# Fitting a nanobody to a plasmid maintenance system killer protein

How does a binder cover a surface where oily side chains, charges of both signs and exposed backbone lie side by side? That is the problem posed by this patch of helices and loops on a bacterial plasmid maintenance system killer protein. All structures and binding outcomes here are model predictions, not laboratory measurements.

Target sequence: MIINFADKVTEDIFNGLDSKAARSVPQTIWRTAVRKLDMINAAAEIRDLRVPPANRLEKLKGNLSDFYSIRINDQYRIIFRWNNHNAEDVLITDYH

Starting nanobody: QVQLQESGGGLVQPGGSLRLSCAASGFTFEFASMSWVRQAPEKGLEWVSTIRKFGDSTYYKDSVKGRFTVSRDNAKNTLYLQMNSLKPEDAAQYYCARTPSLITNPRSLDIDLRGQGTQVTVSS

A model of the two together, with the target as the first chain:
């Protein structure tokens, strides 16, 4: 279950709010982002997010080693912490 | 600016039909789970039906299952409730409602937006 978001952009997109903040992410990915955020919110365990395989669930390394990632497309992903059945600091972000 | 407006209520005889509509504006309708809820005089709010985001799934209170059909037209930002075989116990003020995105229970009465409602009266 999602406990919080790391920024207003992610929160507004998930809530269907067409705000200036939300538009900093291309609207072409919003539908996919919302579907993936719904998957994170519904997941009981982290391994639930291995399905579908296109999520490419991974645990990040380095300075983001506390985070998991699921893919939106070649440019964007969702990163989040996972604690006790909950997702924290949920963020839509691009790849470097 | 964020708004829901219900219409289509009225007076009908038992066994009759009505189609309720709800016009949505000011938010991305397609990304919202939408519900119909109702309130009869001197009664609490009662969940009737839910349709998920994108129109993927529909859910019904047992007493209306098979008689009511919820649908949505995302191109027109409109939610519908087709009510057939109406009974006196269906008489109520009907509300179109938006469910918060974090709520996964389709039968939830946690509502973050609701319209003014439309009255359905069933009498002989």
């Amino acid at each position: 279950m999602i406990i919080n978001f790391a920024d207003k952009v992610t929160e507004d997109i998930f809530n269907g709010l067409d705000s200036k903040a939300a538009r900093s992410v291309p609207q072409t990915i919003w539908r996919t982002a919302v579907r993936k955020l719904d998957m994170i919110n519904a997941a009981a365990e982290i391994r639930d997010l291995r399905v579908p395989p296109a999520n490419r669930l991974e645990k990040l390394k380095g300075n983001l080693s506390d985070f998991y990632s699921i893919r939106i497309n070649d440019q964007y992903r969702i990163i989040f912490r996972w604690n006790n059945h909950n997702a924290e600091d949920v963020l839509i972000t691009d790849y470097h | 600016q964020v708004q829901l407006q219900e219409s289509g209520g009225g007076l009908v005889q038992p066994g009759g039909s009505l189609r309720l509509s709800c016009a949505a504006s000011g938010f991305t309708f397609e990304f919202a789970s939408m519900s119909w809820v109702r309130q009869a005089p001197e009664k609490g709010l009662e969940w009737v039906s839910t349709i998920r985001k994108f129109g993927d799934s529909t859910y019904y209170k047992d007493s209306v299952k098979g008689r009511f059909t919820v649908s949505r037209d995302n191109a027109k930002n409109t939610l519908y409730l087709q009510m057939n075989s109406l009974k006196p116990e269906d008489a109520a003020q009907y509300y179109c409602a938006r469910t918060p995105s974090l709520i996964t229970n389709p039968r939830s009465l946690d509502i973050d937006l609701r319209g003014q409602g439309t009255q359905v009266t069933v009498s002989s």

Each step alters the working design, meaning the best nanobody so far. Numbering is sequential along each chain, without an antibody scheme.

## S101->F and L102->I

Should S101->F with L102->I go into affinity maturation? No; predicted binding falls sharply.

Both original CDR3 residues lie against target F14. S101 also hydrogen-bonds to its backbone, while L102 touches target I2 and makes a backbone hydrogen bond to target N41. The variant cannot be placed reliably, and neither swap can be blamed alone.

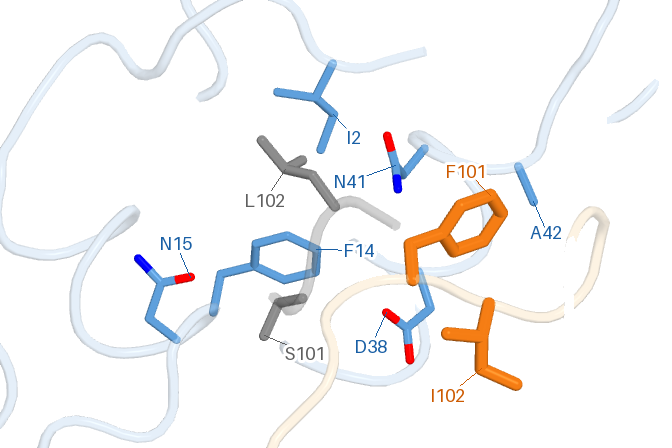
S101->F and L102->I overlaid on the earlier pose near target I2, F14 and N41, with old side chains gray, new ones orange and target residues blue. Here and below, any dashes link polar atoms that lie close in one sampled model; some don't hold up in repeat predictions, and the text doesn't count them.

## L102->T

Does L102->T give the target a stronger partner? No, a much weaker one is predicted.

Leucine covers target I2 and F14, whereas threonine yields no convincing complex. A shorter, more polar side chain probably suits this oily patch poorly.

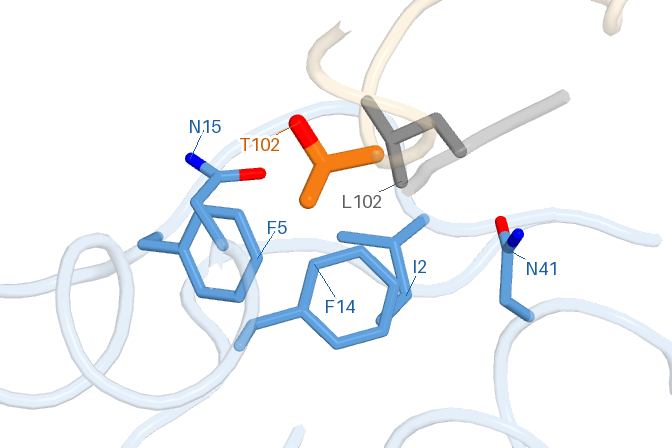
L102->T with target I2, F14 and N41.

## S101->Y

What happens to binding with S101->Y? It is predicted to get far weaker.

Serine fits against target F14, but tyrosine leaves the docking uncertain. Both aromatic replacements appear in poor variants, suggesting limited room here.

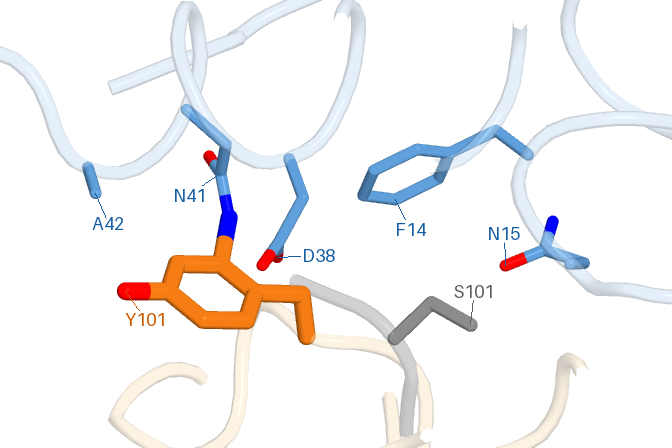
S101->Y with target F14, N15 and D38.

## K53->N

Would one expect the K53->N variant to bind less well? Yes, much weaker binding is expected.

In CDR2, K53 rests against target D38, a helix residue, and forms a salt bridge with it. Asparagine gives no dependable arrangement, plausibly because it lacks lysine's reach and positive charge.

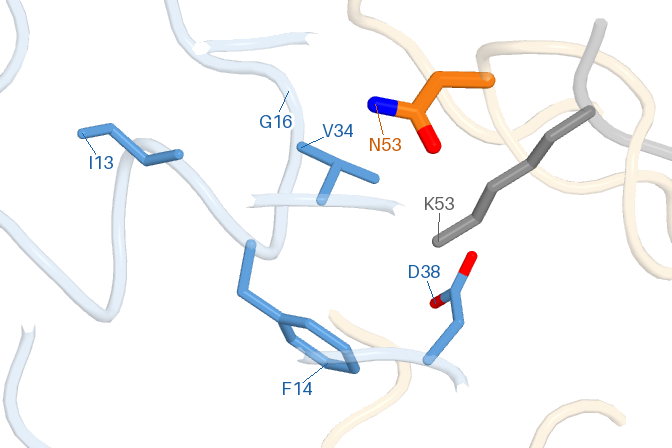
K53->N with target F14, V34 and D38.

## K53->Y

Should K53->Y be carried forward? No; it seems to undermine modelled binding severely.

Tyrosine is large enough to offer packing but cannot replace the salt bridge to target D38. Its variant has no trustworthy fit either, which points toward charge as the missing ingredient.

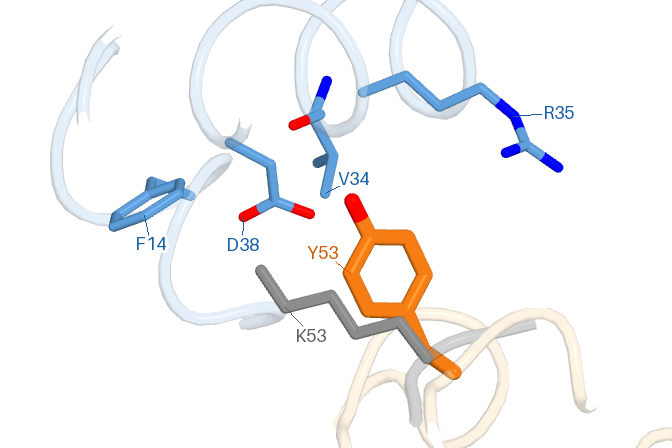
K53->Y overlaid on the earlier pose near target V34, R35 and D38.

## D56->G

Does D56->G make the nanobody a stronger partner? No, it is computed to be far weaker.

D56 in CDR2 forms a salt bridge with target R35; with glycine, the nanobody's placement is unresolved. The lost charge, a more flexible loop, or both could be responsible.

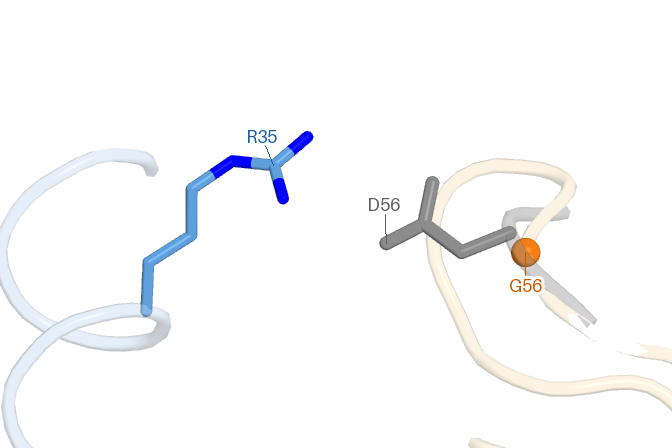
D56->G overlaid on the earlier pose near target R35.

## S101->A

How does binding respond to S101->A? It improves in the prediction, and A101 joins the working design.

Alanine gives up serine's hydrogen bond to the backbone of target F14 but still nestles against that residue. Burying a hydroxyl means stripping away its water, and the hydrogen bond may not have repaid that cost.

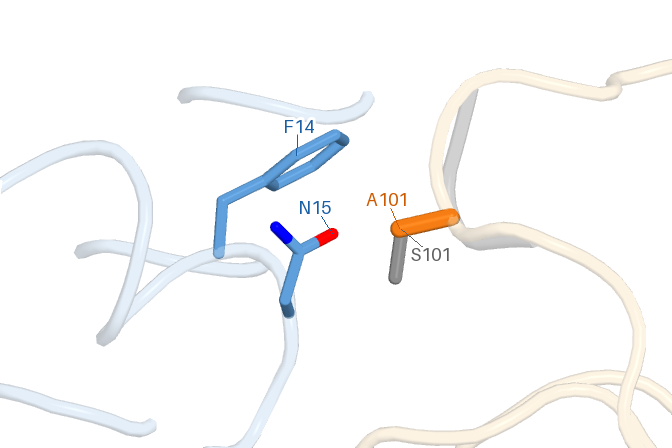
S101->A with target F14 and N15.

## F27->S

Would one anticipate weaker binding with F27->S? Yes, a large loss is predicted.

F27 in CDR1 only grazes target G16, yet serine leaves no credible bound structure. So slight a contact does not explain the loss; the ring may instead support the loop's shape.

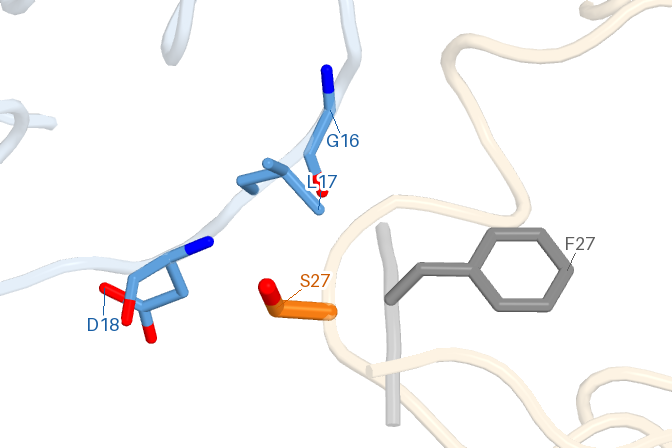
F27->S overlaid on the earlier pose near target G16, L17 and D18.

## K53->N alongside A101

Is K53->N worth adopting now that the binder carries A101? No; predicted binding again drops steeply.

Lysine still pairs with target D38 in the working design, and asparagine again leaves the complex in doubt. The change in CDR3 apparently cannot compensate for removing this charge.

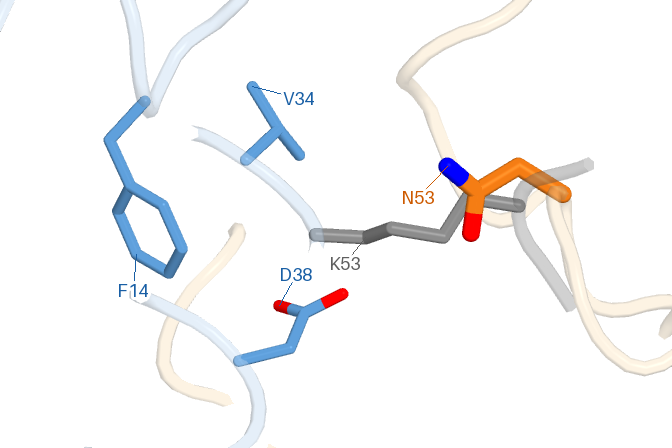
K53->N overlaid on the earlier pose near target F14, V34 and D38.

## T28->K and D56->Y

Do T28->K and D56->Y give the target a stronger partner? No, the model predicts a far weaker one.

T28 in CDR1 lies against target G16 and hydrogen-bonds to its backbone through both main chain and side chain. D56 pairs with target R35. The variant's contacts cannot be trusted, and either the long, charged lysine or the bulky, neutral tyrosine might be at fault.

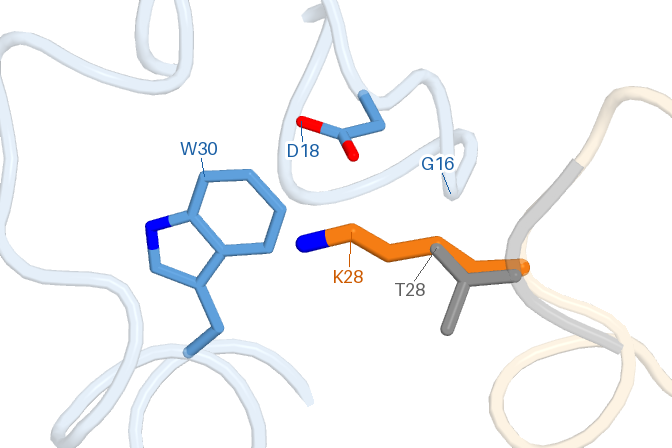
T28->K overlaid on the earlier pose near target G16, D18 and W30.

## T28->I

What happens if we go with T28->I? Predicted binding improves greatly, and I28 enters the working design.

Threonine's side-chain hydrogen bond disappears, but the backbone bond and packing with target G16 remain. Isoleucine also reaches target D18 and W30. A nonpolar side chain that keeps threonine's branching near the backbone seems to suit this surface.

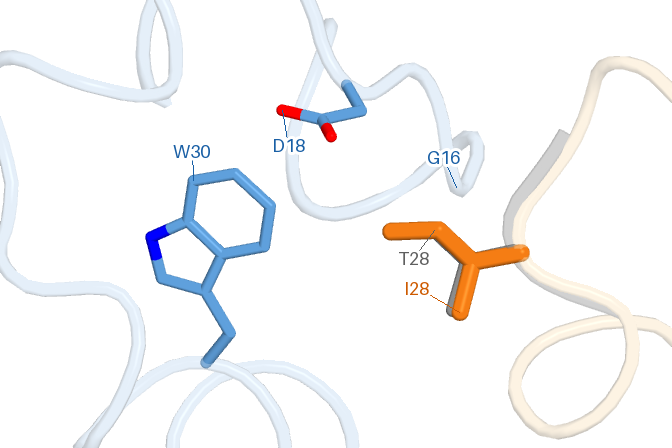
T28->I with target G16, D18 and W30.

## F31->Y and D56->V

Would one expect poorer binding from F31->Y with D56->V? Yes, it is computed to be much poorer.

F31 in CDR1 sits among target G16, W30, R31 and V34, while D56 pairs with target R35. No clear binding mode emerges for the variant. A buried hydroxyl or the lost acid could hurt, but this step cannot separate them.

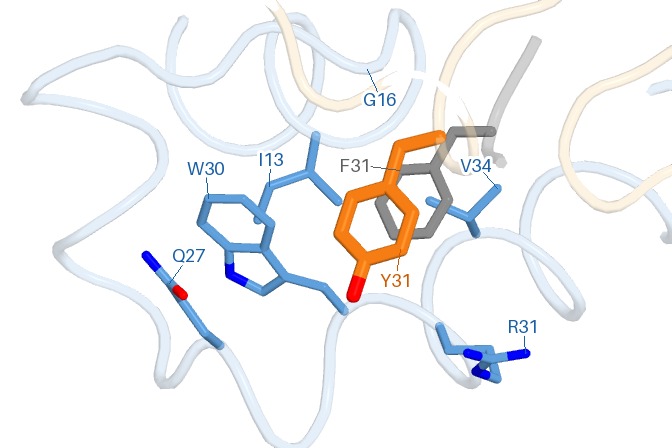
F31->Y with target G16, W30, R31 and V34.

## D56->E

Should D56->E go into affinity maturation? It is optional; predicted binding is about the same, and D56 stays.

Glutamate preserves the salt bridge with target R35. The flexible arginine presumably accommodates the longer acid.

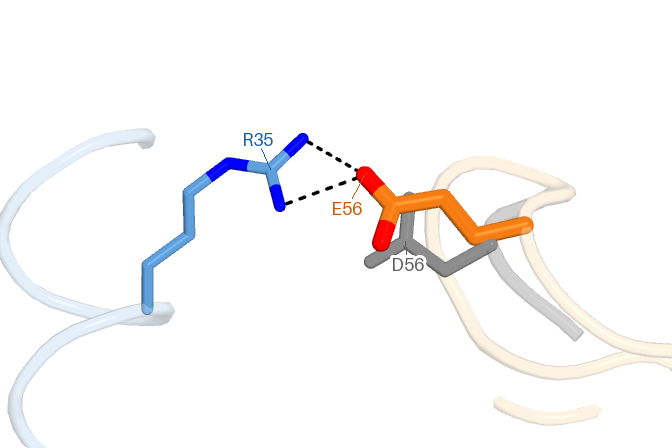
D56->E with target R35.

## F54->Y and D56->Y

Does the target gain a stronger partner from F54->Y with D56->Y? No, a much weaker one, by prediction.

F54 in CDR2 lies along target R31, V34 and R35, and D56 pairs with that last arginine. The variant has no well-defined placement. Since other variants lacking an acid at binder position 56 also fare badly, F54->Y cannot be judged separately.

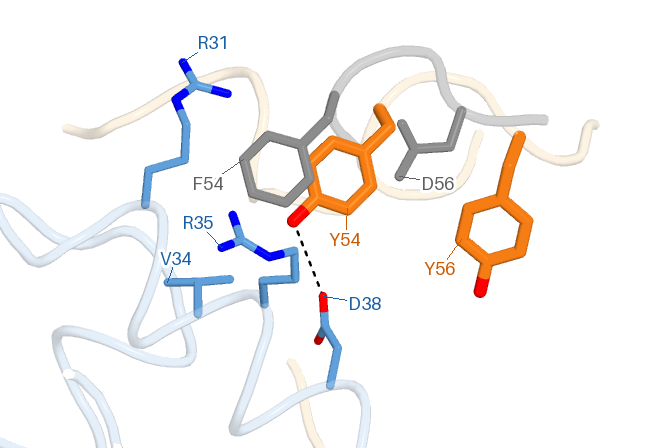
F54->Y and D56->Y with target R31, V34, R35 and D38.

## G55->D and I103->D

What do G55->D and I103->D do to binding? It is predicted to improve, and the working design takes both.

Neither position 55 in CDR2 nor 103 in CDR3 touches the target consistently, before or after. Meanwhile, binder D56 loses its salt bridge to target R35, and binder K53 loses its packing against target D38 while keeping the charge pair.

These contacts do not explain the gain. Added negative charge might complement the target's arginines from a distance, but neither swap can be credited alone.

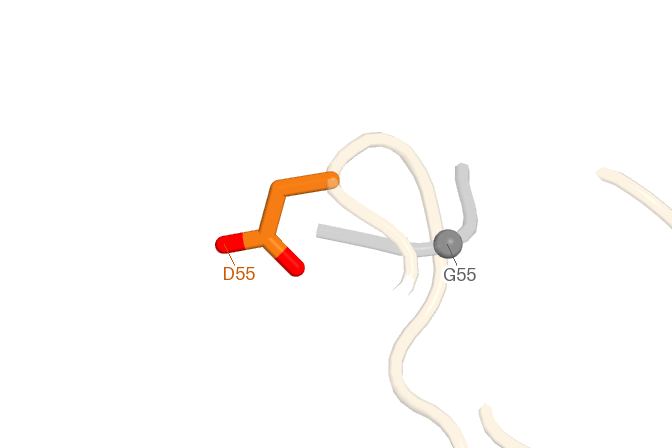
G55->D, with no target residue near enough to draw.

## I28->V

Would one anticipate weaker binding from I28->V? No; comparable binding is predicted, and I28 stays.

Valine keeps the backbone hydrogen bond and packing with target G16 but no longer reaches target W30. This suggests that a branched, nonpolar side chain matters more here than touching the tryptophan.

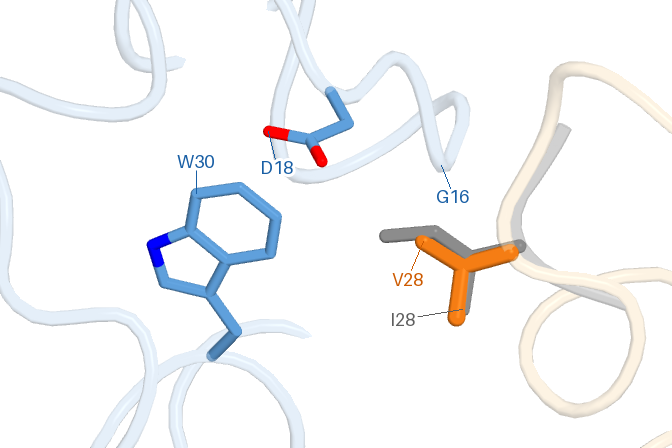
I28->V with target G16, D18 and W30.

## The resulting design

The best design overall carries T28->I, G55->D, S101->A and I103->D. It is predicted to bind far better than the start, with a confidently modelled interface.

Final sequence: QVQLQESGGGLVQPGGSLRLSCAASGFIFEFASMSWVRQAPEKGLEWVSTIRKFDDSTYYKDSVKGRFTVSRDNAKNTLYLQMNSLKPEDAAQYYCARTPALDTNPRSLDIDLRGQGTQVTVSS

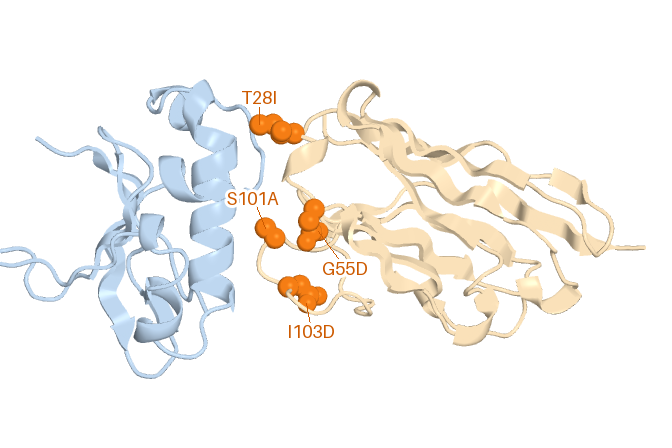
The whole final complex, with the target pale blue, the binder pale orange and side chains that differ from the start as orange spheres.

## What does this target want from a binder?

The predictions favor closely fitted nonpolar side chains: isoleucine or valine at binder position 28 against target G16, alanine at 101 against target F14, and leucine at 102 over target I2 and F14. Binder F31 and F54 cover the helical surface around target V34, although neither is varied alone.

They also favor complementary charges. Binder K53 pairs with target D38, and binder E30, never varied, pairs with target R31. Either acid serves at binder position 56, though its salt bridge is absent from the best design. Aspartates at 55 and 103 help when introduced together.

In the binder, the predictions argue against aromatic bulk at 101, threonine at 102, serine in place of F27, and uncharged replacements at 53 or 56.